Q: The target is hypoxanthine phosphoribosyltransferase from Gemmataceae, possibly a single domain of it: MEILIPAEAIAARLDELAEEITRCYRDTPVTVVGILNGSLMFVADLIRRIRLPLRVGFLTASSYRGSATRPGKLEIRDESLPDLTARHVLLLDDILDTGKTLTRVVAHLLDRGAESVKVGVLLRKLGRQEVPFEPDFVAFTIPNRFVVGYGLDHDDEYRHLPYIAALDEATEKGGYVAPAS

The starting binder is: MKREEIEEEFIEKLRKKSKTFLSMLAAILEMYKNGKMSEEEAIEDIKDAIKIFYAKARWLLEKFIKELKKQ

Folding the sequences together gives this model.
Amino acid sequence: MEILIPAEAIAARLDELAEEITRCYRDTPVTVVGILNGSLMFVADLIRRIRLPLRVGFLTASSYRGSATRPGKLEIRDESLPDLTARHVLLLDDILDTGKTLTRVVAHLLDRGAESVKVGVLLRKLGRQEVPFEPDFVAFTIPNRFVVGYGLDHDDEYRHLPYIAALDEATEKGGYVAPAS
Amino acid sequence: MKREEIEEEFIEKLRKKSKTFLSMLAAILEMYKNGKMSEEEAIEDIKDAIKIFYAKARWLLEKFIKELKKQ
Repeated sequence: MEILIPAEAIAARLDELAEEITRCYRDTPVTVVGILNGSLMFVADLIRRIRLPLRVGFLTASSYRGSATRPGKLEIRDESLPDLTARHVLLLDDILDTGKTLTRVVAHLLDRGAESVKVGVLLRKLGRQEVPFEPDFVAFTIPNRFVVGYGLDHDDEYRHLPYIAALDEATEKGGYVAPAS
Repeated sequence: MKREEIEEEFIEKLRKKSKTFLSMLAAILEMYKNGKMSEEEAIEDIKDAIKIFYAKARWLLEKFIKELKKQ
């Protein structure tokens, strides 16, 4: 296990990211929606840094894996969300991989009446996107490694680690880049 | 900001959103052609892409109009 992003680097980046978000929404209340389970730590730490009136809710999104009811459809469970009608939504997810899940969730939130949806991700992997989705906020860009920690799991383990680590064999050392603010 | 700069910024941002939108459509059509996606699935993904583009373009237009009113 190789530590890619130490806890102090995450904290420092979230301070910067929260300022970017606060400036972006300056005159507008925001409704933050997190995609569970992986976004838990990201949402919890980020919302306590954002200096805006905000609401918080969560949803889960999963693909059918041979379910007979609606094959090929994304199942979104969002019963606990606050009312999104005419709200400006900030959707937070842990990792942007292929872009397909985020595209479908954004469209879903717009169907729920959201006035706008912007997307923030903790991690963007280089070279993995099948759909060219462009997030509005990115905390870190990383190489294509298998990572755990800070909400990210392997078999529901490692989510609690205060840092982000690679489980796979290292081919590049210290491989993260924070976008300039 | 001068009116010409406001217009150029709006057009540039809209062009970027349009490029992303067209790239999303191209990716969906390629997956359909390669048998990775059913016709029904492709149509739904195209509808989602259109919804996302409209929402982003409308937001840009609203910001642009607000900036012009300050002039």

Where do they meet?

A: The binder's second helix lies against the target helix bearing Thr103, Arg104, Val106, Ala107, Leu110 and Asp111, and reaches target His88, Glu115 and Ser116. Its first helix meets a target loop at Val131 and Pro132. Every structure and outcome here is predicted, and none is measured. Each round swaps residues in the parent, the best binder so far.

Q: Does Met31Gln, in the first helix, enhance affinity, reduce it or leave it alone?

A: It is predicted to be neutral, so the parent stays. Methionine only grazes target Glu130 and Val131, while glutamine hydrogen-bonds to target Lys100, apparently an even trade.

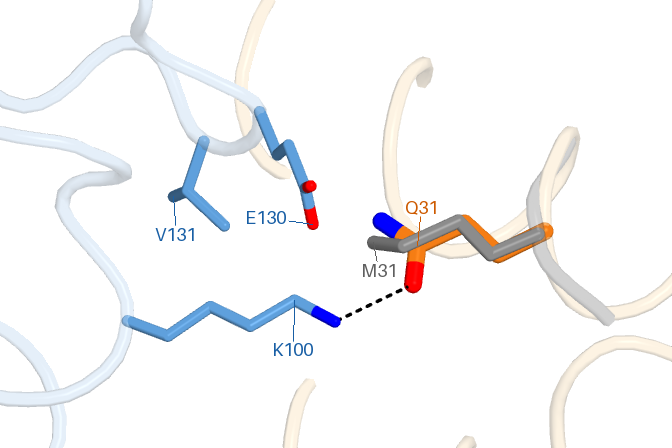
Met31Gln, with the old side chain gray, the new one orange, and target Lys100, Glu130 and Val131 blue. Each close-up shows one of several predicted models, with close polar atoms joined by dashes; the description keeps to bonds found in a majority of the models.

Q: Is Lys51Arg, in the second helix, likely to hurt the interaction?

A: Yes, the prediction is worse. Lysine rests against target Asp111 and forms a salt bridge with it. Arginine keeps the charge but yields no reliable bound structure, so its broader tip may fit poorly.

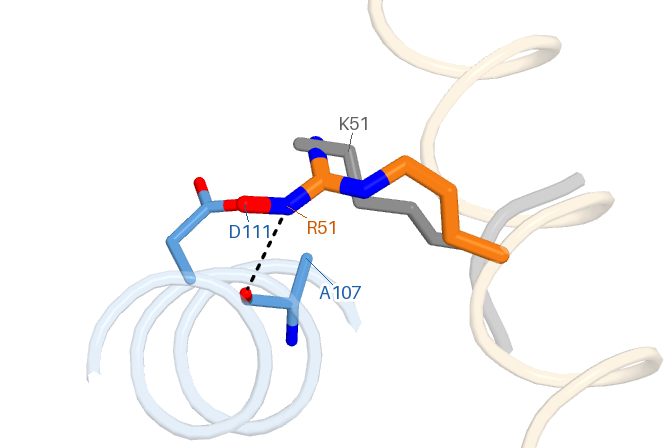
Lys51Arg with target Ala107 and Asp111.

Q: Is the Ile52Gly variant a stronger binder than the parent?

A: No, it is predicted to be weaker. Isoleucine packs against target Thr103 and Val106, and with glycine the binder's placement becomes uncertain. Glycine probably removes hydrophobic contact and loosens the second helix.

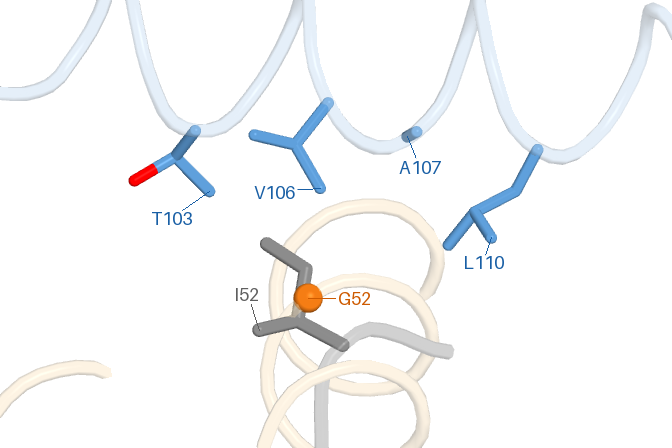
Ile52Gly with target Thr103, Val106, Ala107 and Leu110.

Q: What happens to binding with Glu62Asn?

A: Predicted binding increases, and this becomes the parent. The glutamate, in the second helix, sits near another negative charge, target Glu115. Neutral asparagine hardly touches that residue, so the gain likely comes from relieving repulsion.

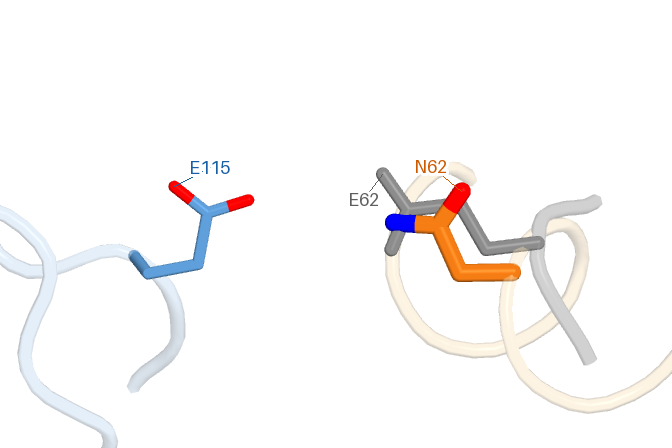
Glu62Asn with target Glu115.

Q: Does binding survive Asp48Gln and Trp59Tyr together?

A: No, it is predicted to weaken greatly. In the parent, Asp48 rests on target Ala107, and Trp59 covers target Tyr25, His88, Ser116 and Lys118. The variant has no dependable placement. Tyrosine's smaller ring may cover that patch poorly, but either swap could be responsible.

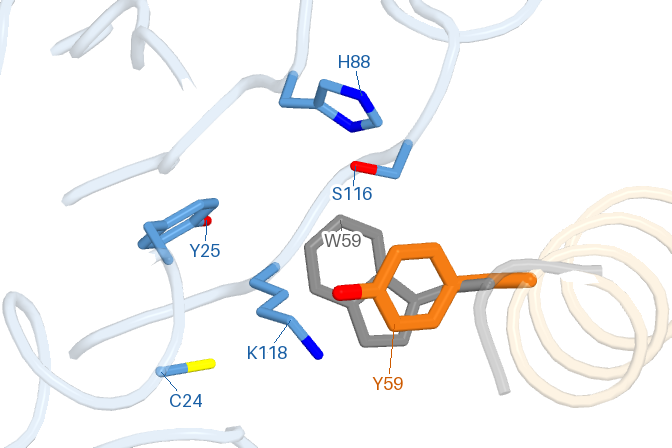
Trp59Tyr with target Cys24, Tyr25, His88, Ser116 and Lys118.

Q: How would you categorise Asp48Pro?

A: As affinity-reducing, in the prediction. Aspartate lies against target Ala107, whereas proline leaves the complex uncertain. Proline cannot donate a backbone hydrogen bond and probably distorts the second helix.

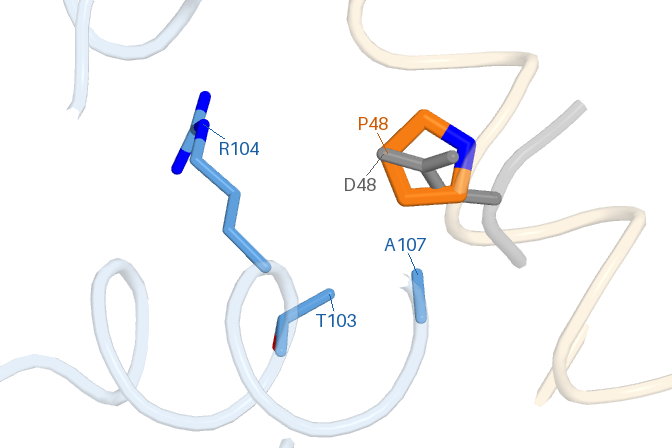
Asp48Pro with target Thr103, Arg104 and Ala107.

Q: Is Arg58Lys likely to hurt?

A: No, the modelled interaction stays about the same, and the parent is kept. Arginine, in the second helix, hydrogen-bonds to the backbone of target Glu115. Lysine forms a salt bridge with that residue instead, to no evident advantage.

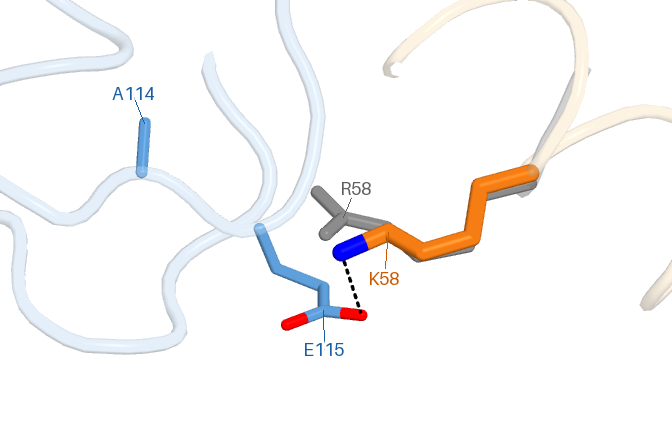
Arg58Lys with target Ala114 and Glu115.

Q: Do Ser23Met and Arg58Tyr together make a stronger binder?

A: No, a weaker one is predicted. The parent's Ser23 touches target Pro132, and its Arg58 bonds to the backbone of target Glu115. With both replaced, no convincing complex emerges. Either new side chain might fit badly, and their effects cannot be separated.

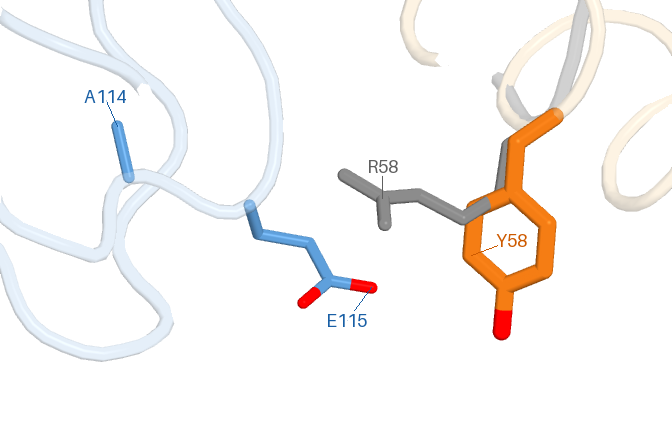
Arg58Tyr with target Ala114 and Glu115.

Q: Suppose Met24Gln and Ile52Val go in together. What happens?

A: Computed binding increases, and both carry forward. Methionine contacts target Thr103, Val131 and Pro132. Glutamine keeps the last two and adds a hydrogen bond to the Pro132 backbone. Valine stays hydrophobic but shifts from isoleucine's target partners, Thr103 and Val106, to Val106 and Ala107.

Elsewhere, binder Glu41 gains a salt bridge to target Lys100, and binder Lys51 settles against target Ala107. The helices may seat better, though neither swap can take the credit alone.

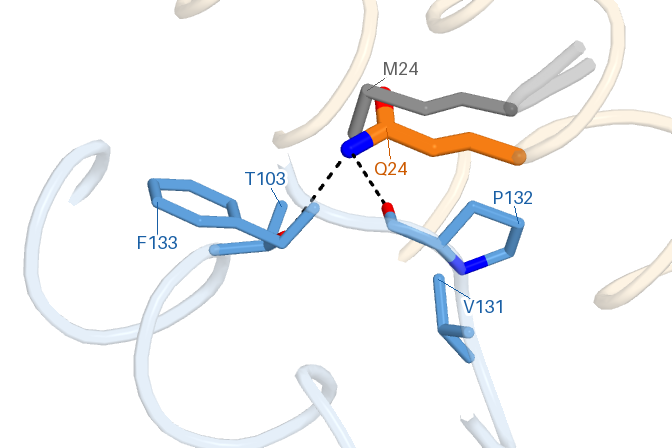
Met24Gln with target Thr103, Val131, Pro132 and Phe133.

Q: Does binding come through Asp48Glu intact?

A: No, the predicted loss is large. Glutamate keeps aspartate's contact with target Ala107 and adds packing and a salt bridge with target Arg104. Those contacts look favorable and do not explain the result.

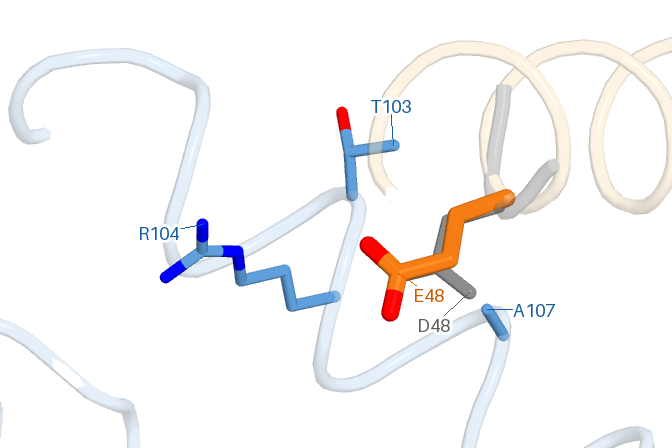
Asp48Glu with target Thr103, Arg104 and Ala107.

Q: Which category does Ser23Asn fall into?

A: Affinity-neutral, by prediction, so serine stays. Both small polar side chains rest on target Pro132 from the first helix, and the amide finds no additional partner.

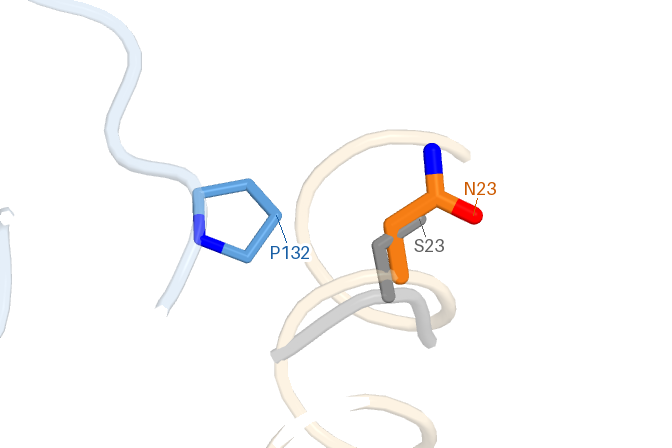
Ser23Asn with target Pro132.

Q: Would Arg58Gln harm the interaction?

A: No, little change is expected, and the parent stands. In this parent, arginine forms a salt bridge with target Glu115. Glutamine makes no lasting contact, while binder Lys17 gains a bridge to target Asp136. Either that compensates, or the charge at binder position 58 matters little.

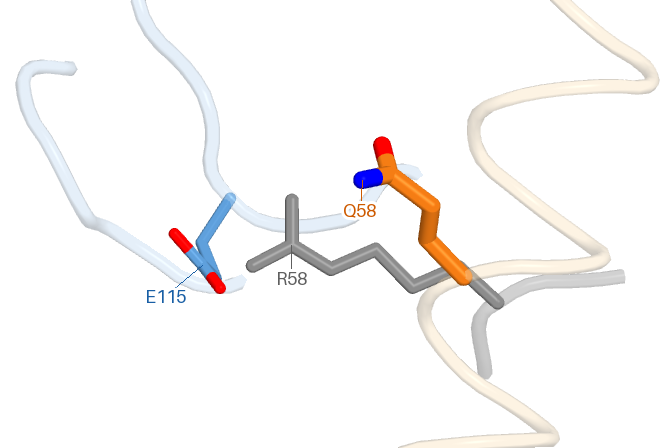
Arg58Gln with target Glu115.

Q: Does the Asp45Glu variant bind more strongly than the parent?

A: No, more weakly in the model. Both acids bridge from the second helix to target Arg104, but with glutamate, binder Glu41 loses its bridges to target Lys100 and Arg104. The longer side chain seems to upset the surrounding charge network.

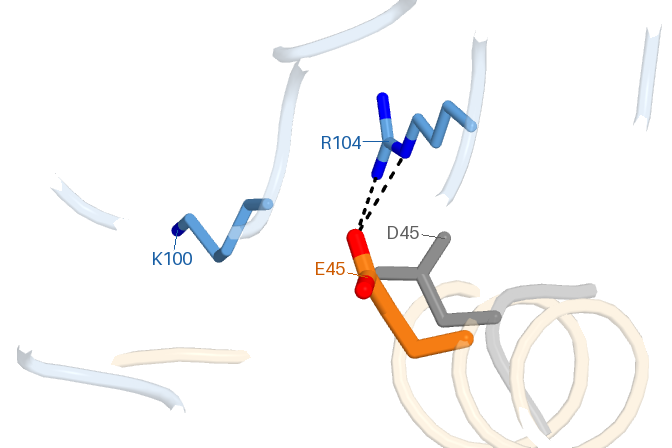
Asp45Glu with target Lys100 and Arg104.

Q: What does Lys63Glu do to binding?

A: Predicted binding rises, making this the parent. Lysine, late in the second helix, has no stable target partner, whereas glutamate forms a salt bridge with target Arg26. Binder Lys17 and Lys56 also gain bridges to target Asp136, and binder Ile28 meets target Val131. The reversed charge plausibly anchors this end and steadies the rest.

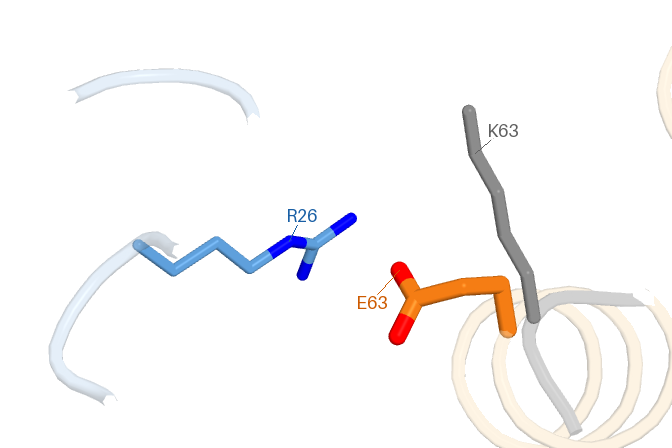
Lys63Glu with target Arg26.

Q: Does binding hold up under Val52Ser plus Glu63Asp?

A: No, a steep drop is predicted. Valine packs against target Val106 and Ala107, while serine only brushes target Val106 and Leu110. Aspartate retains the bridge to target Arg26, but binder Ile28 loses target Val131 and binder Lys56 loses target Asp136. Lost hydrophobic packing would fit the glycine result, although the shorter acid may contribute.

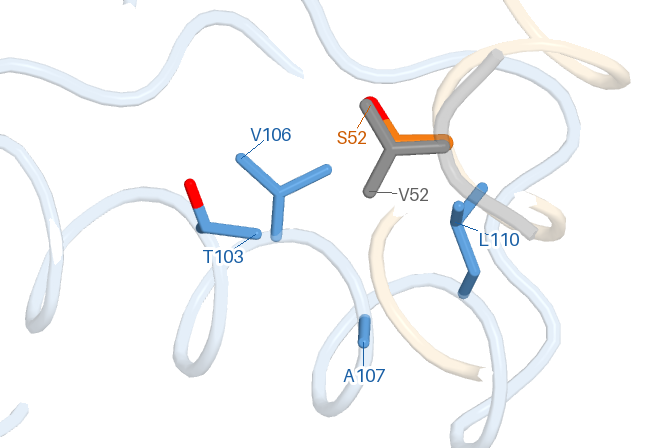
Val52Ser with target Thr103, Val106, Ala107 and Leu110.

Q: How does Ser23Asn classify on the current parent?

A: It is again predicted to be neutral and is not kept. Asparagine simply takes over serine's contact with target Pro132.

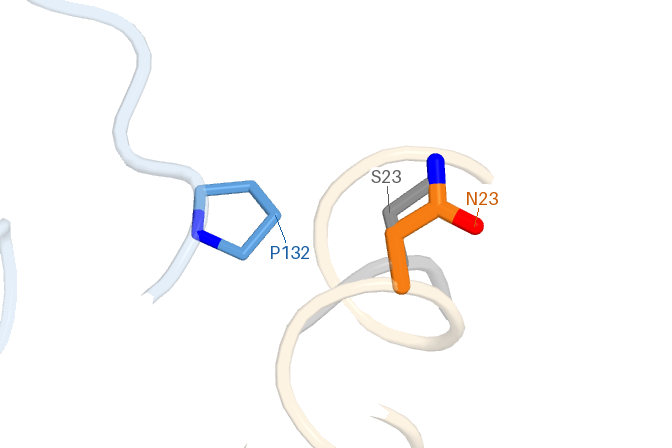
Ser23Asn with target Pro132.

Q: Are Met31Gly and Ala49Lys together likely to hurt?

A: Yes, severely, according to the prediction. Binder Met31 now lies against target Lys100 and Glu130, and binder Ala49 just reaches target Thr103. The variant cannot be placed reliably. Glycine removes packing and lysine adds bulk and charge, so either could be at fault.

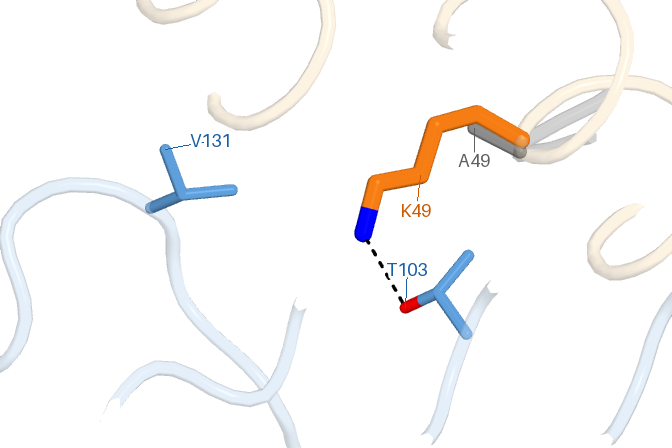
Ala49Lys with target Thr103 and Val131.

Q: Is Ala49Lys alone stronger than the parent?

A: No, it is predicted to be far weaker. Where alanine skims target Thr103, lysine packs against it and hydrogen-bonds to it, but binder Lys17 loses its bridge to target Asp136. A long side chain here may nudge the binder out of position. This swap could account for the previous round's loss, leaving the effect of Met31Gly unknown.

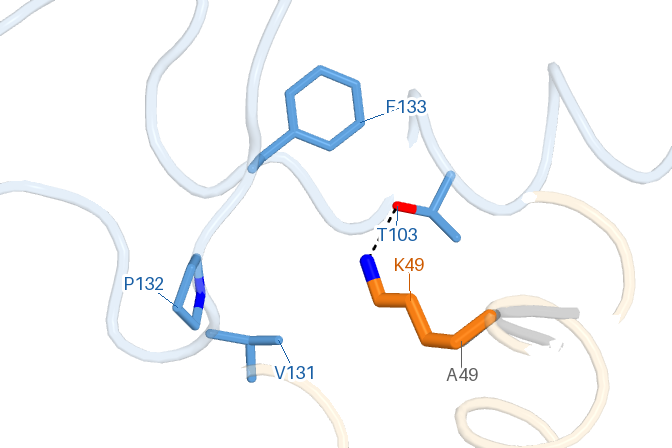
Ala49Lys with target Thr103, Val131, Pro132 and Phe133.

Q: Which design is best overall?

A: The one carrying Met24Gln, Ile52Val, Glu62Asn and Lys63Glu. It is predicted to bind far better than the start, with a confidently modelled interface.

Its sequence is: MKREEIEEEFIEKLRKKSKTFLSQLAAILEMYKNGKMSEEEAIEDIKDAIKVFYAKARWLLNEFIKELKKQ

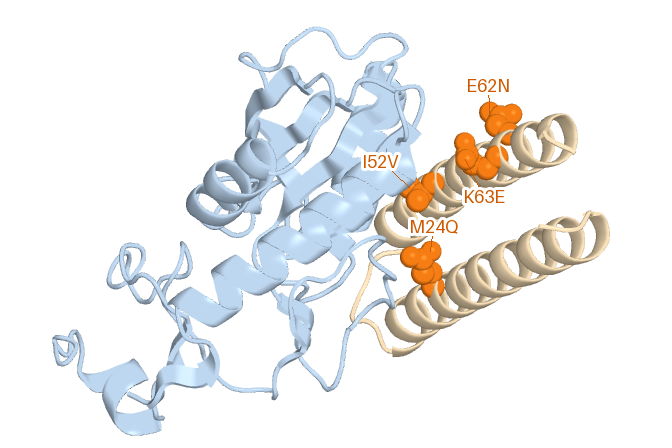
The final complex, with the target pale blue, the binder pale orange and side chains that differ from the start as orange spheres.

Q: What does this target want from a binder?

A: The predictions favor a hydrophobic centre surrounded by matched charges. Binder Val52 and Ala55 cover target Val106, Ala107 and Leu110, with small Ala49 nearby. The broad ring of binder Trp59 spans target Tyr25, His88, Ser116 and Lys118, though it is never swapped alone. Binder Gln24, Ala27 and Ile28 line the target loop at Val131, with the glutamine bonding to the backbone of target Pro132.

Around these, they favor binder acids Glu41 and Asp45 facing target Lys100 and Arg104, and Glu63 facing target Arg26. Binder Lys51 pairs with target Asp111, and binder Lys17 and Lys56 with target Asp136. Neutral Asn62 suits the neighbourhood of target Glu115, and Asp48 fares better than every variant that replaces it. Binder positions 23, 31 and 58 tolerate some polar substitutes.

The predictions argue against glycine and probably serine at binder position 52, lysine at 49, proline at 48 and glutamate at 62. They also disfavor enlarging the charged side chains at 45, 48 and 51, even when the charge is kept or a new salt bridge appears.